# A nanobody against a Streptomyces killer toxin-like protein

Target, a Streptomyces killer toxin-like beta/gamma crystallin domain-containing protein from Actinomycetes: MKRTVKRSVLSALTTLGAAISLTLVTSPQAHAIDMVECGPSDFLTVNWHIEYGGSWSTEKSCFANAGEFDMDVMGTEWLDSISTGNNRVQWWGDGRWQPDTPIGKNTVYTFPNHPGGVALDWIRIL

Starting nanobody: QWQLVESGGGLVQAGGSLRLSCTASGFTIRFYFMGWYRQTAGNEREWVAFISPGGNTFYADSVKGRFTISRDNAKNTVYLQMNSLKPEDTAVYYCATEGFSSSGRGTYWGQGTPVTVSS

In silico complex, binder last:
Amino acid sequence: MKRTVKRSVLSALTTLGAAISLTLVTSPQAHAIDMVECGPSDFLTVNWHIEYGGSWSTEKSCFANAGEFDMDVMGTEWLDSISTGNNRVQWWGDGRWQPDTPIGKNTVYTFPNHPGGVALDWIRIL
Amino acid sequence: QWQLVESGGGLVQAGGSLRLSCTASGFTIRFYFMGWYRQTAGNEREWVAFISPGGNTFYADSVKGRFTISRDNAKNTVYLQMNSLKPEDTAVYYCATEGFSSSGRGTYWGQGTPVTVSS
Repeated sequence: MKRTVKRSVLSALTTLGAAISLTLVTSPQAHAIDMVECGPSDFLTVNWHIEYGGSWSTEKSCFANAGEFDMDVMGTEWLDSISTGNNRVQWWGDGRWQPDTPIGKNTVYTFPNHPGGVALDWIRIL
Repeated sequence: QWQLVESGGGLVQAGGSLRLSCTASGFTIRFYFMGWYRQTAGNEREWVAFISPGGNTFYADSVKGRFTISRDNAKNTVYLQMNSLKPEDTAVYYCATEGFSSSGRGTYWGQGTPVTVSS
């Protein structure tokens, strides 16, 4: 799914008899997942590649903060490996978030039985 | 606010060259995939070229070998060098960003720069 619903928004309803107008300051974006410069070992590192028109190009993308990031670009996206750093991680591919138990911190997760990678649409930091 | 502003379009003879520029403001391009598209009257926009944050490039078959996309992150600018131009390259050319955050921001488009290649 491209551009799915943003992370859950909590409406904390406290009725005190006088209305407290909490303008929704819970911006889902306060510490939203985004790309960062690779280098620091505590960032999520995603090695992936783009296939388009018979060409392949490898990419390394790094992320910080909790949330879901849409990896969709032109062509087909293939996940080659994940280094989680200080993050718990899932990816969306083949119609589901996986793995069911998120990949734990300080883990290099690879796909030895899939040398061409696995399908990648979204990345998630929990 | 995010803006992309294309420039460098114009009228050129077949076989000639043009260099398009796309300067971003309100964000830095360094983390984003950037692309060029074009549109002729009565048709949908056609992808032309694409460049990753790391500098990897992709081209539509119709422009391979003739067009070169590049980026200068320090100038916050993406370029399209168009060589060996043909009348079929006549279109409005749009710069776009292909990178997205979890905020659900989609492809941003510039306003376009017209290119006319005369025979």

The target site spans strands and loops, mixing hydrophobic side chains with acidic ones. In the nanobody's first binding loop, CDR1, Arg30 forms a salt bridge with target Glu37, Phe31 lies against target Met35, Val36 and Glu37, and Phe33 meets target Trp48, Ile50, Glu59 and Val73. In CDR2, Ser52, Asn56 and Phe58 engage the strand carrying target Ser57 and Glu59. Framework Trp47 touches target Tyr52 and Met74.

All structures are modeled, and every verdict on binding is a prediction from an interface score rather than a measurement. Numbering is sequential along each chain, and residues belong to the nanobody unless marked as the target's. Each design is compared with its parent sequence, the best so far.

## CDR2 and the strand around target Ser57

Design 1. What do Phe31→Leu in CDR1 and Asn56→Arg and Phe58→Arg in CDR2 do together?

Result: The design is far inferior by the score. Two contacting rings are replaced, along with the asparagine that hydrogen-bonds to target Ser57 and Glu59. No reliable binding arrangement emerges, and no single mutation can be blamed.

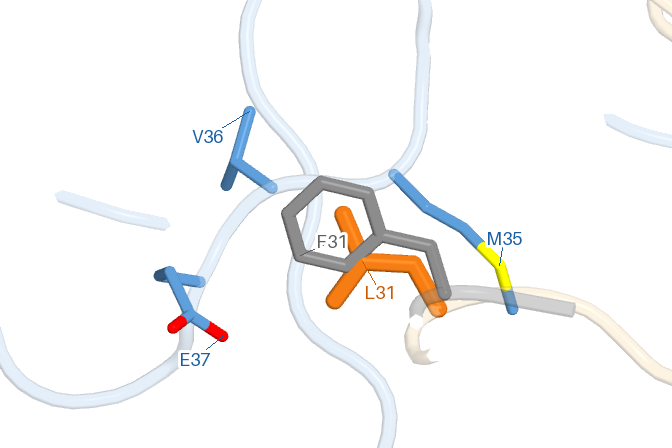
Phe31→Leu beside target Met35, Val36 and Glu37, with the old side chain gray, the new one orange and target residues blue. Only one of the repeated predictions is pictured each time, with dashes for its possible hydrogen bonds; the discussion ignores those that don't recur across predictions.

Design 2. How does Phe58→Arg fare alone?

Result: It is predicted to be harmful. Phe58 rests against target Ser57, whereas the arginine variant cannot be placed with confidence. A flexible, charged chain probably substitutes poorly for the flat ring.

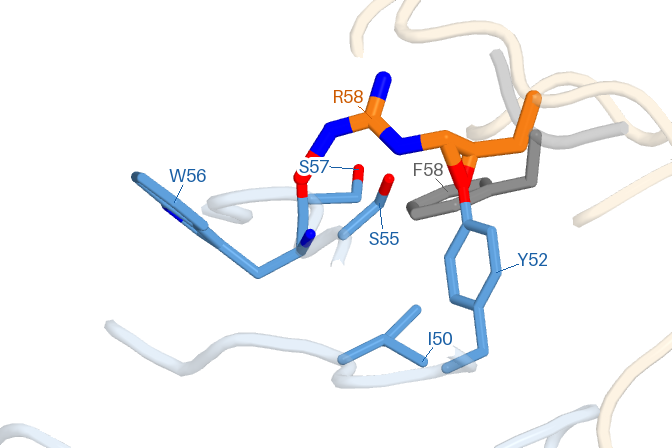
Phe58→Arg near target Ile50, Tyr52 and Ser57.

Design 3. What follows from Pro53→Tyr in CDR2 with Ser103→Arg in CDR3?

Result: The pair is predicted to be harmless, but brings no gain. Pro53 grazes target Glu59, while tyrosine reaches target Met35 and Ser61. Position 103 loses its faint touch on target Lys6, and the nanobody shifts, parting Phe33 from target Glu59. Gains and losses may cancel, and the parent sequence stays.

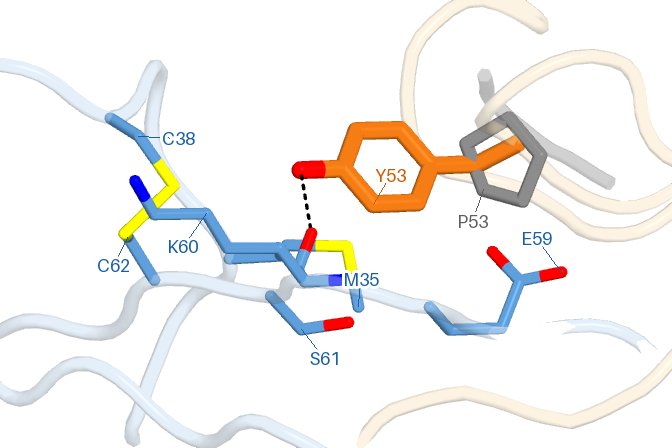
Pro53→Tyr with target Met35, Glu59 and Ser61.

Design 4. What happens when Arg30→Ser in CDR1 accompanies Phe58→Arg?

Result: This design is inferior by the score and has no dependable placement. Serine cannot keep the salt bridge to target Glu37, but since Phe58→Arg is unfavorable alone, the bridge's value remains unclear.

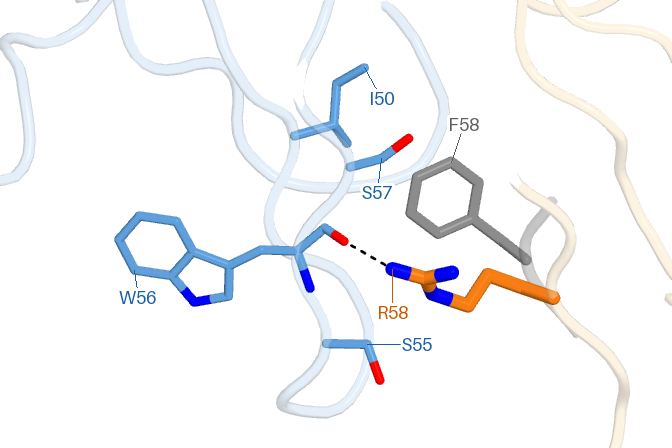
Phe58→Arg among target Ile50, Ser55, Trp56 and Ser57.

Design 5. How does Asn56→Arg fare alone?

Result: It is predicted to be helpful and enters the parent sequence. Arginine lies against target Ser57, giving up asparagine's hydrogen bonds, and Ser52 loses its bond to target Glu59. The nanobody shifts, and Ser101 and Ser103 form backbone-to-backbone hydrogen bonds with target Asp70 and Glu68, respectively. The benefit may come from this strand-like pairing in CDR3.

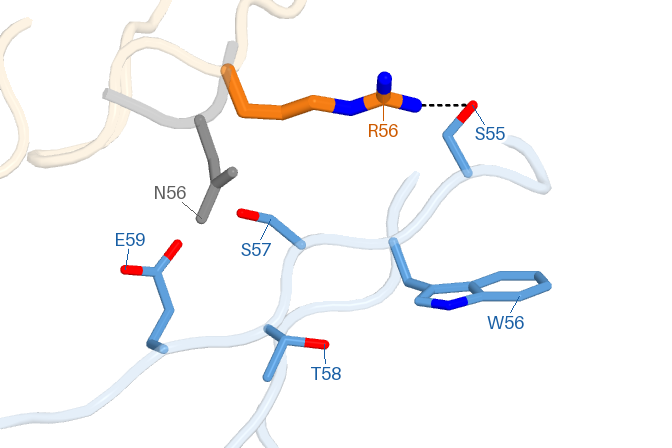
Asn56→Arg alongside target Ser57, Thr58 and Glu59.

## CDR3 and the strand around target Phe69

Design 6. What is the effect of Phe58→Tyr with Gly99→Ile in CDR3?

Result: The pair is predicted to be very harmful, leaving the complex uncertain. In the parent sequence, Phe58 contacts target Tyr52 and Ser57, and Gly99 skims target Asp70 and Asp72. Either the added hydroxyl or the branched replacement for glycine might fit badly.

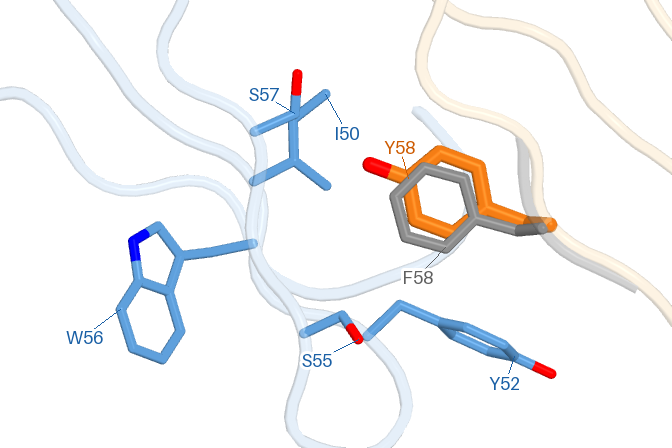
Phe58→Tyr, laid onto the parent's pose, near target Ile50, Tyr52 and Ser57.

Design 7. How do Pro53→Arg and Ser101→Trp compare with the parent sequence?

Result: The combination is far inferior by the score. Pro53 only brushes target Glu59, while Ser101 pairs with the backbone of target Asp70. Bulkier residues could disturb either loop, but there is no trustworthy model to show which.

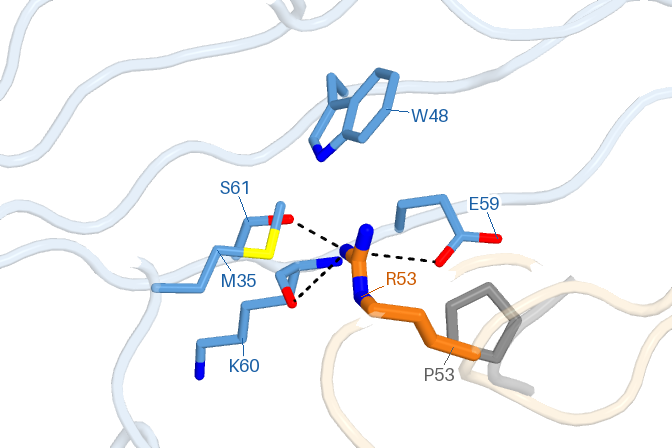
Pro53→Arg with target Met35, Trp48 and Glu59.

Design 8. What do Glu98→Arg and Ser101→Pro do within CDR3?

Result: The design is about level by the score and is not kept. Glu98 hardly reaches target Asp72 and Val73, whereas arginine forms a salt bridge with the first and leans on the second. Proline, which lacks a backbone NH, trades the bond to target Asp70 for contact with target Phe69. The nanobody moves and Phe100 leaves target Met35, Trp48 and Phe69, perhaps offsetting the gains.

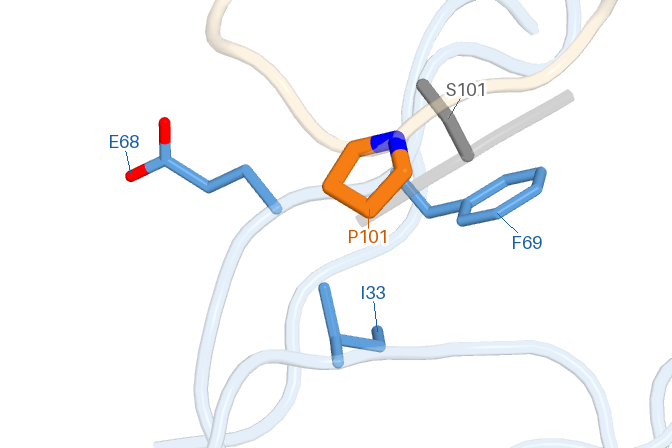
Ser101→Pro near target Ile33, Glu68 and Phe69, with the old binder laid onto the new pose.

Design 9. What comes of Phe33→Tyr in CDR1 with Phe100→Met and Ser103→Tyr in CDR3?

Result: Together they are predicted to be harmful. Tyr33 keeps its hydrophobic partners and hydrogen-bonds to target Glu59, and Met100 touches the same residues as Phe100. Tyr103 loses serine's backbone bond to target Glu68 and most of its contact with target Glu68 and Trp122. That loss is a plausible cause, though it is not isolated.

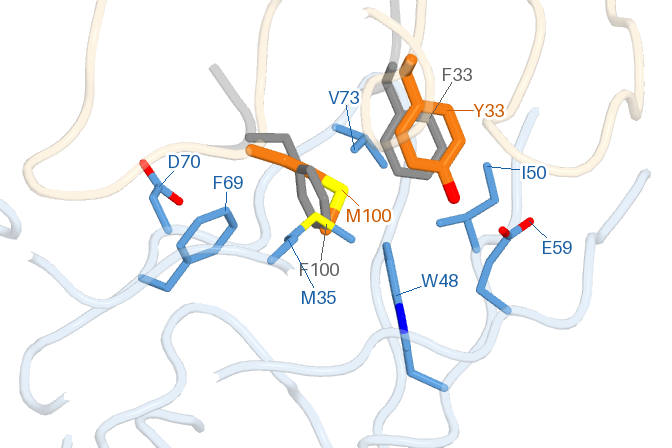
Phe100→Met and Phe33→Tyr amid target Met35, Trp48, Glu59, Phe69 and Val73.

## The aromatic contacts

Design 10. What does Phe58→Val do by itself?

Result: It is predicted to be very harmful, and no convincing complex forms in the model. Short, branched valine probably cannot cover target Tyr52 and Ser57 as the ring does, suggesting that hydrophobicity alone is insufficient.

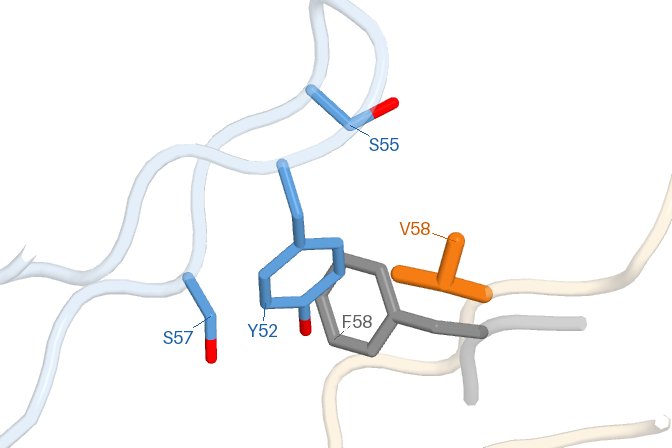
Phe58→Val beside target Tyr52, Ser55 and Ser57.

Design 11. How do Arg30→Ser, Phe33→Tyr and Ser101→Gly fare together?

Result: The design is far inferior by the score, with its placement unresolved. It removes the charge that pairs with target Glu37, adds a hydroxyl near target Trp48 and may loosen the backbone facing target Asp70. These effects cannot be separated.

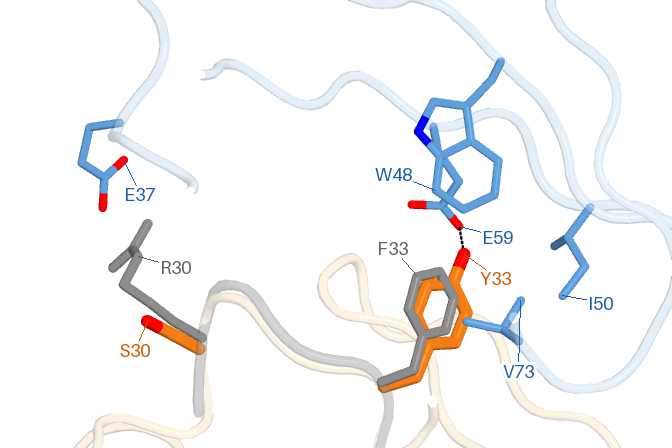
Phe33→Tyr and Arg30→Ser with target Glu37, Trp48, Ile50 and Glu59.

Design 12. What follows from Phe31→Tyr, Phe100→Arg and Ser102→Arg?

Result: The set is predicted to be very harmful, and its contacts cannot be assigned. In the parent sequence, Phe31 lies along target Met35 to Glu37, Ser102 touches target Phe69, and Phe100 nestles among target Met35, Trp48, Phe69, Met71 and Val73. Burying charge in that hydrophobic patch is one likely cost.

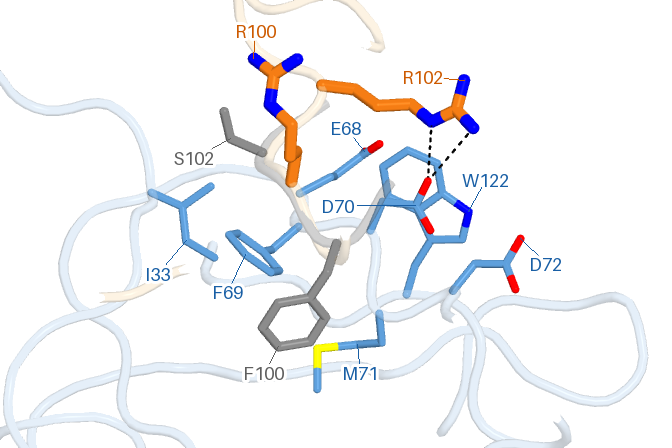
Phe100→Arg and Ser102→Arg near target Glu68, Phe69, Asp70 and Met71.

## The edges of the interface

Design 13. What is the effect of Ser101→Pro with Gly104→Arg in CDR3?

Result: The design is superior by the score and becomes the parent sequence. Proline gives up the bond to target Asp70 and only grazes target Phe69, while position 104 has no lasting contact before or after. Elsewhere, Phe50 and Phe58 replace Phe33 against target Ile50, and Arg56 hydrogen-bonds to target Thr58. The mutated residues' contacts do not explain the gain, though a stiffer loop might.

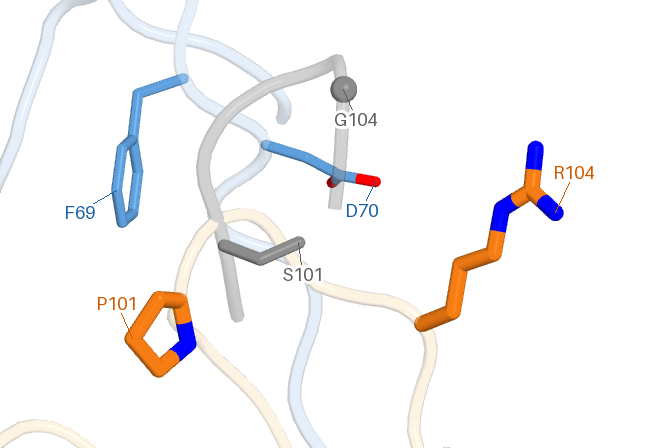
Ser101→Pro and Gly104→Arg with target Phe69 and Asp70.

Design 14. What does Arg56→Tyr change in CDR2?

Result: It is predicted to be harmless, without improvement, so arginine stays. Tyrosine rests on target Ser57, replacing arginine's contacts with target Thr58 and Glu59. Phe33 and Phe58 gain packing, while Ser102 loses hold of target Phe69 and Asp70. Positive charge seems dispensable at position 56.

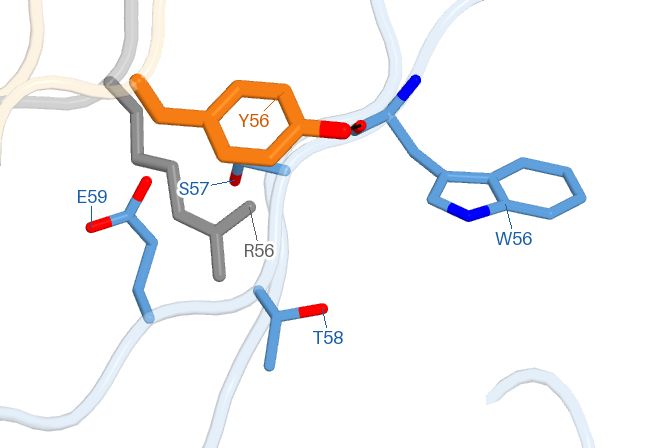
Arg56→Tyr alongside target Ser57, Thr58 and Glu59.

Design 15. How do Phe31→Tyr, Phe58→Met and Glu98→Arg, one in each loop, fare?

Result: The design is inferior by the score. Arg98 again pairs with target Asp72, and Met58 adds target Tyr52 to the ring's contacts. However, Tyr31 loses target Val36, and in the shifted complex Phe100 leaves target Met35 and Trp48. Lost hydrophobic packing may outweigh the new charge pairing.

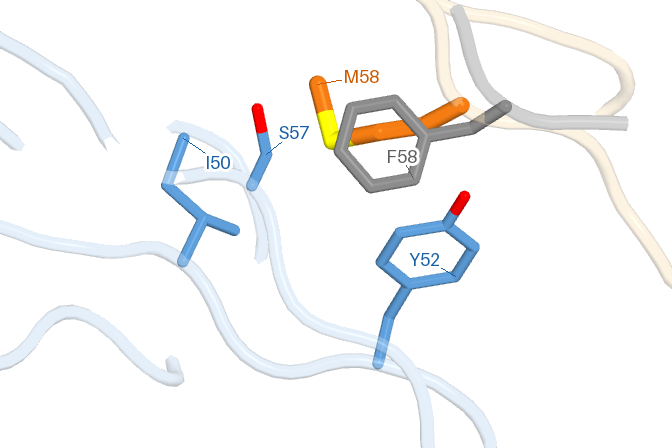
Phe58→Met near target Ile50, Tyr52 and Ser57.

Design 16. What comes of Gly54→Glu and Tyr59→Leu in CDR2 with Glu98→Arg?

Result: The trio is predicted to be helpful and is carried forward. Arg98 replaces glutamate's marginal contacts with a salt bridge to target Asp72, plus packing against target Val73 and a hydrogen bond to its backbone. Positions 54 and 59 have no stable partners beforehand. Now Leu59 makes a backbone hydrogen bond to target Tyr52, while Glu54 sits near target Glu59, a possible repulsion. As the nanobody shifts, Tyr32 bonds to target Asp34 and Phe33 regains target Ile50 and Glu59. No mutation can take sole credit.

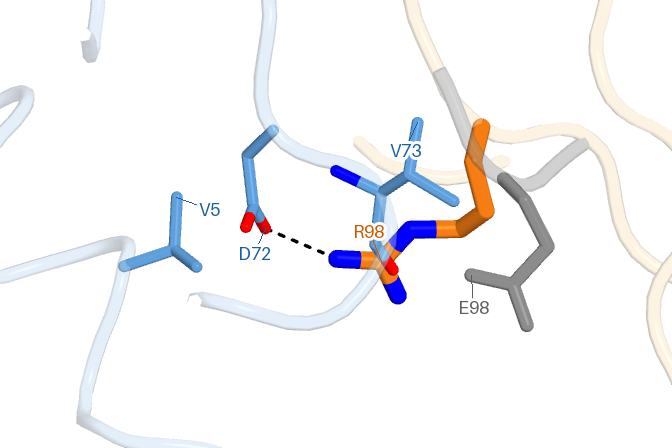
Glu98→Arg beside target Asp72 and Val73, with the old binder laid onto the new pose.

Design 17. What do Tyr32→Met in CDR1, Phe50→Gln in CDR2 and Ser102→Tyr in CDR3 do?

Result: The design is inferior by the score. Met32 loses tyrosine's hydrogen bond to target Asp34 and its contact with target Phe69. Gln50 bonds to the backbone of target Met74 but gives up target Val73. Tyr102 keeps the backbone pairing with target Glu68 but lacks serine's additional hydrogen bond. Any of these losses could contribute.

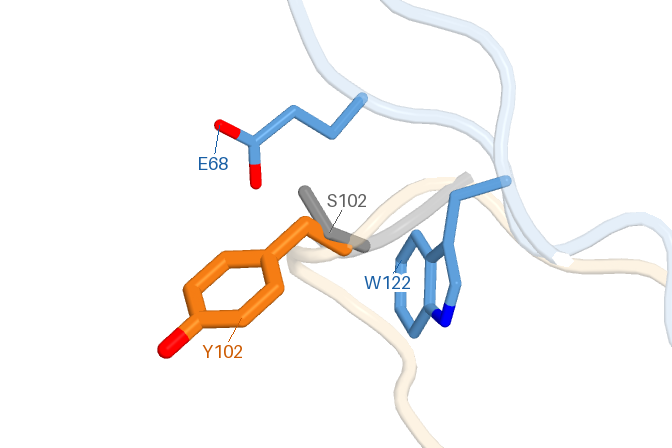
Ser102→Tyr with target Glu68 and Trp122.

## The whole interface

The best sequence overall is design 16: QWQLVESGGGLVQAGGSLRLSCTASGFTIRFYFMGWYRQTAGNEREWVAFISPEGRTFLADSVKGRFTISRDNAKNTVYLQMNSLKPEDTAVYYCATRGFPSSRRGTYWGQGTPVTVSS

It carries Gly54→Glu, Asn56→Arg, Tyr59→Leu, Glu98→Arg, Ser101→Pro and Gly104→Arg. It is far superior to the start by the score, and its interface is modeled with moderate confidence.

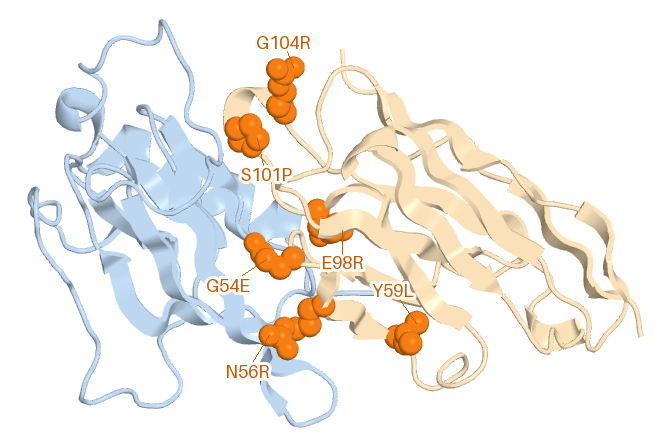
The final complex, with the target pale blue, the binder pale orange and side chains that differ from the start as orange spheres.

The predictions favor aromatic rings over the target's hydrophobic surface: Phe31 on target Met35 and Val36, Tyr32 on target Phe69, Phe33 on target Trp48 and Ile50, and Phe50 on target Val73 and Met74. The evidence is clearest for Phe58, beside target Tyr52 and Ser57, where arginine and valine are each unfavorable alone.

They also favor a large residue at position 56, either arginine or tyrosine. Arg30 and Arg98 complement target Glu37 and Asp72, although the latter bridge does not guarantee improvement. In CDR3, the preferred model pairs the backbones of Phe100 and the small, polar Ser102 with target Asp70 and Glu68, with Pro101 against target Ile33 and Phe69.

The predictions argue against replacing Phe58. More tentatively, because those mutations come in combinations, they discourage removing Arg30, placing charge at position 100 and adding bulky side chains at positions 99, 101 and 102.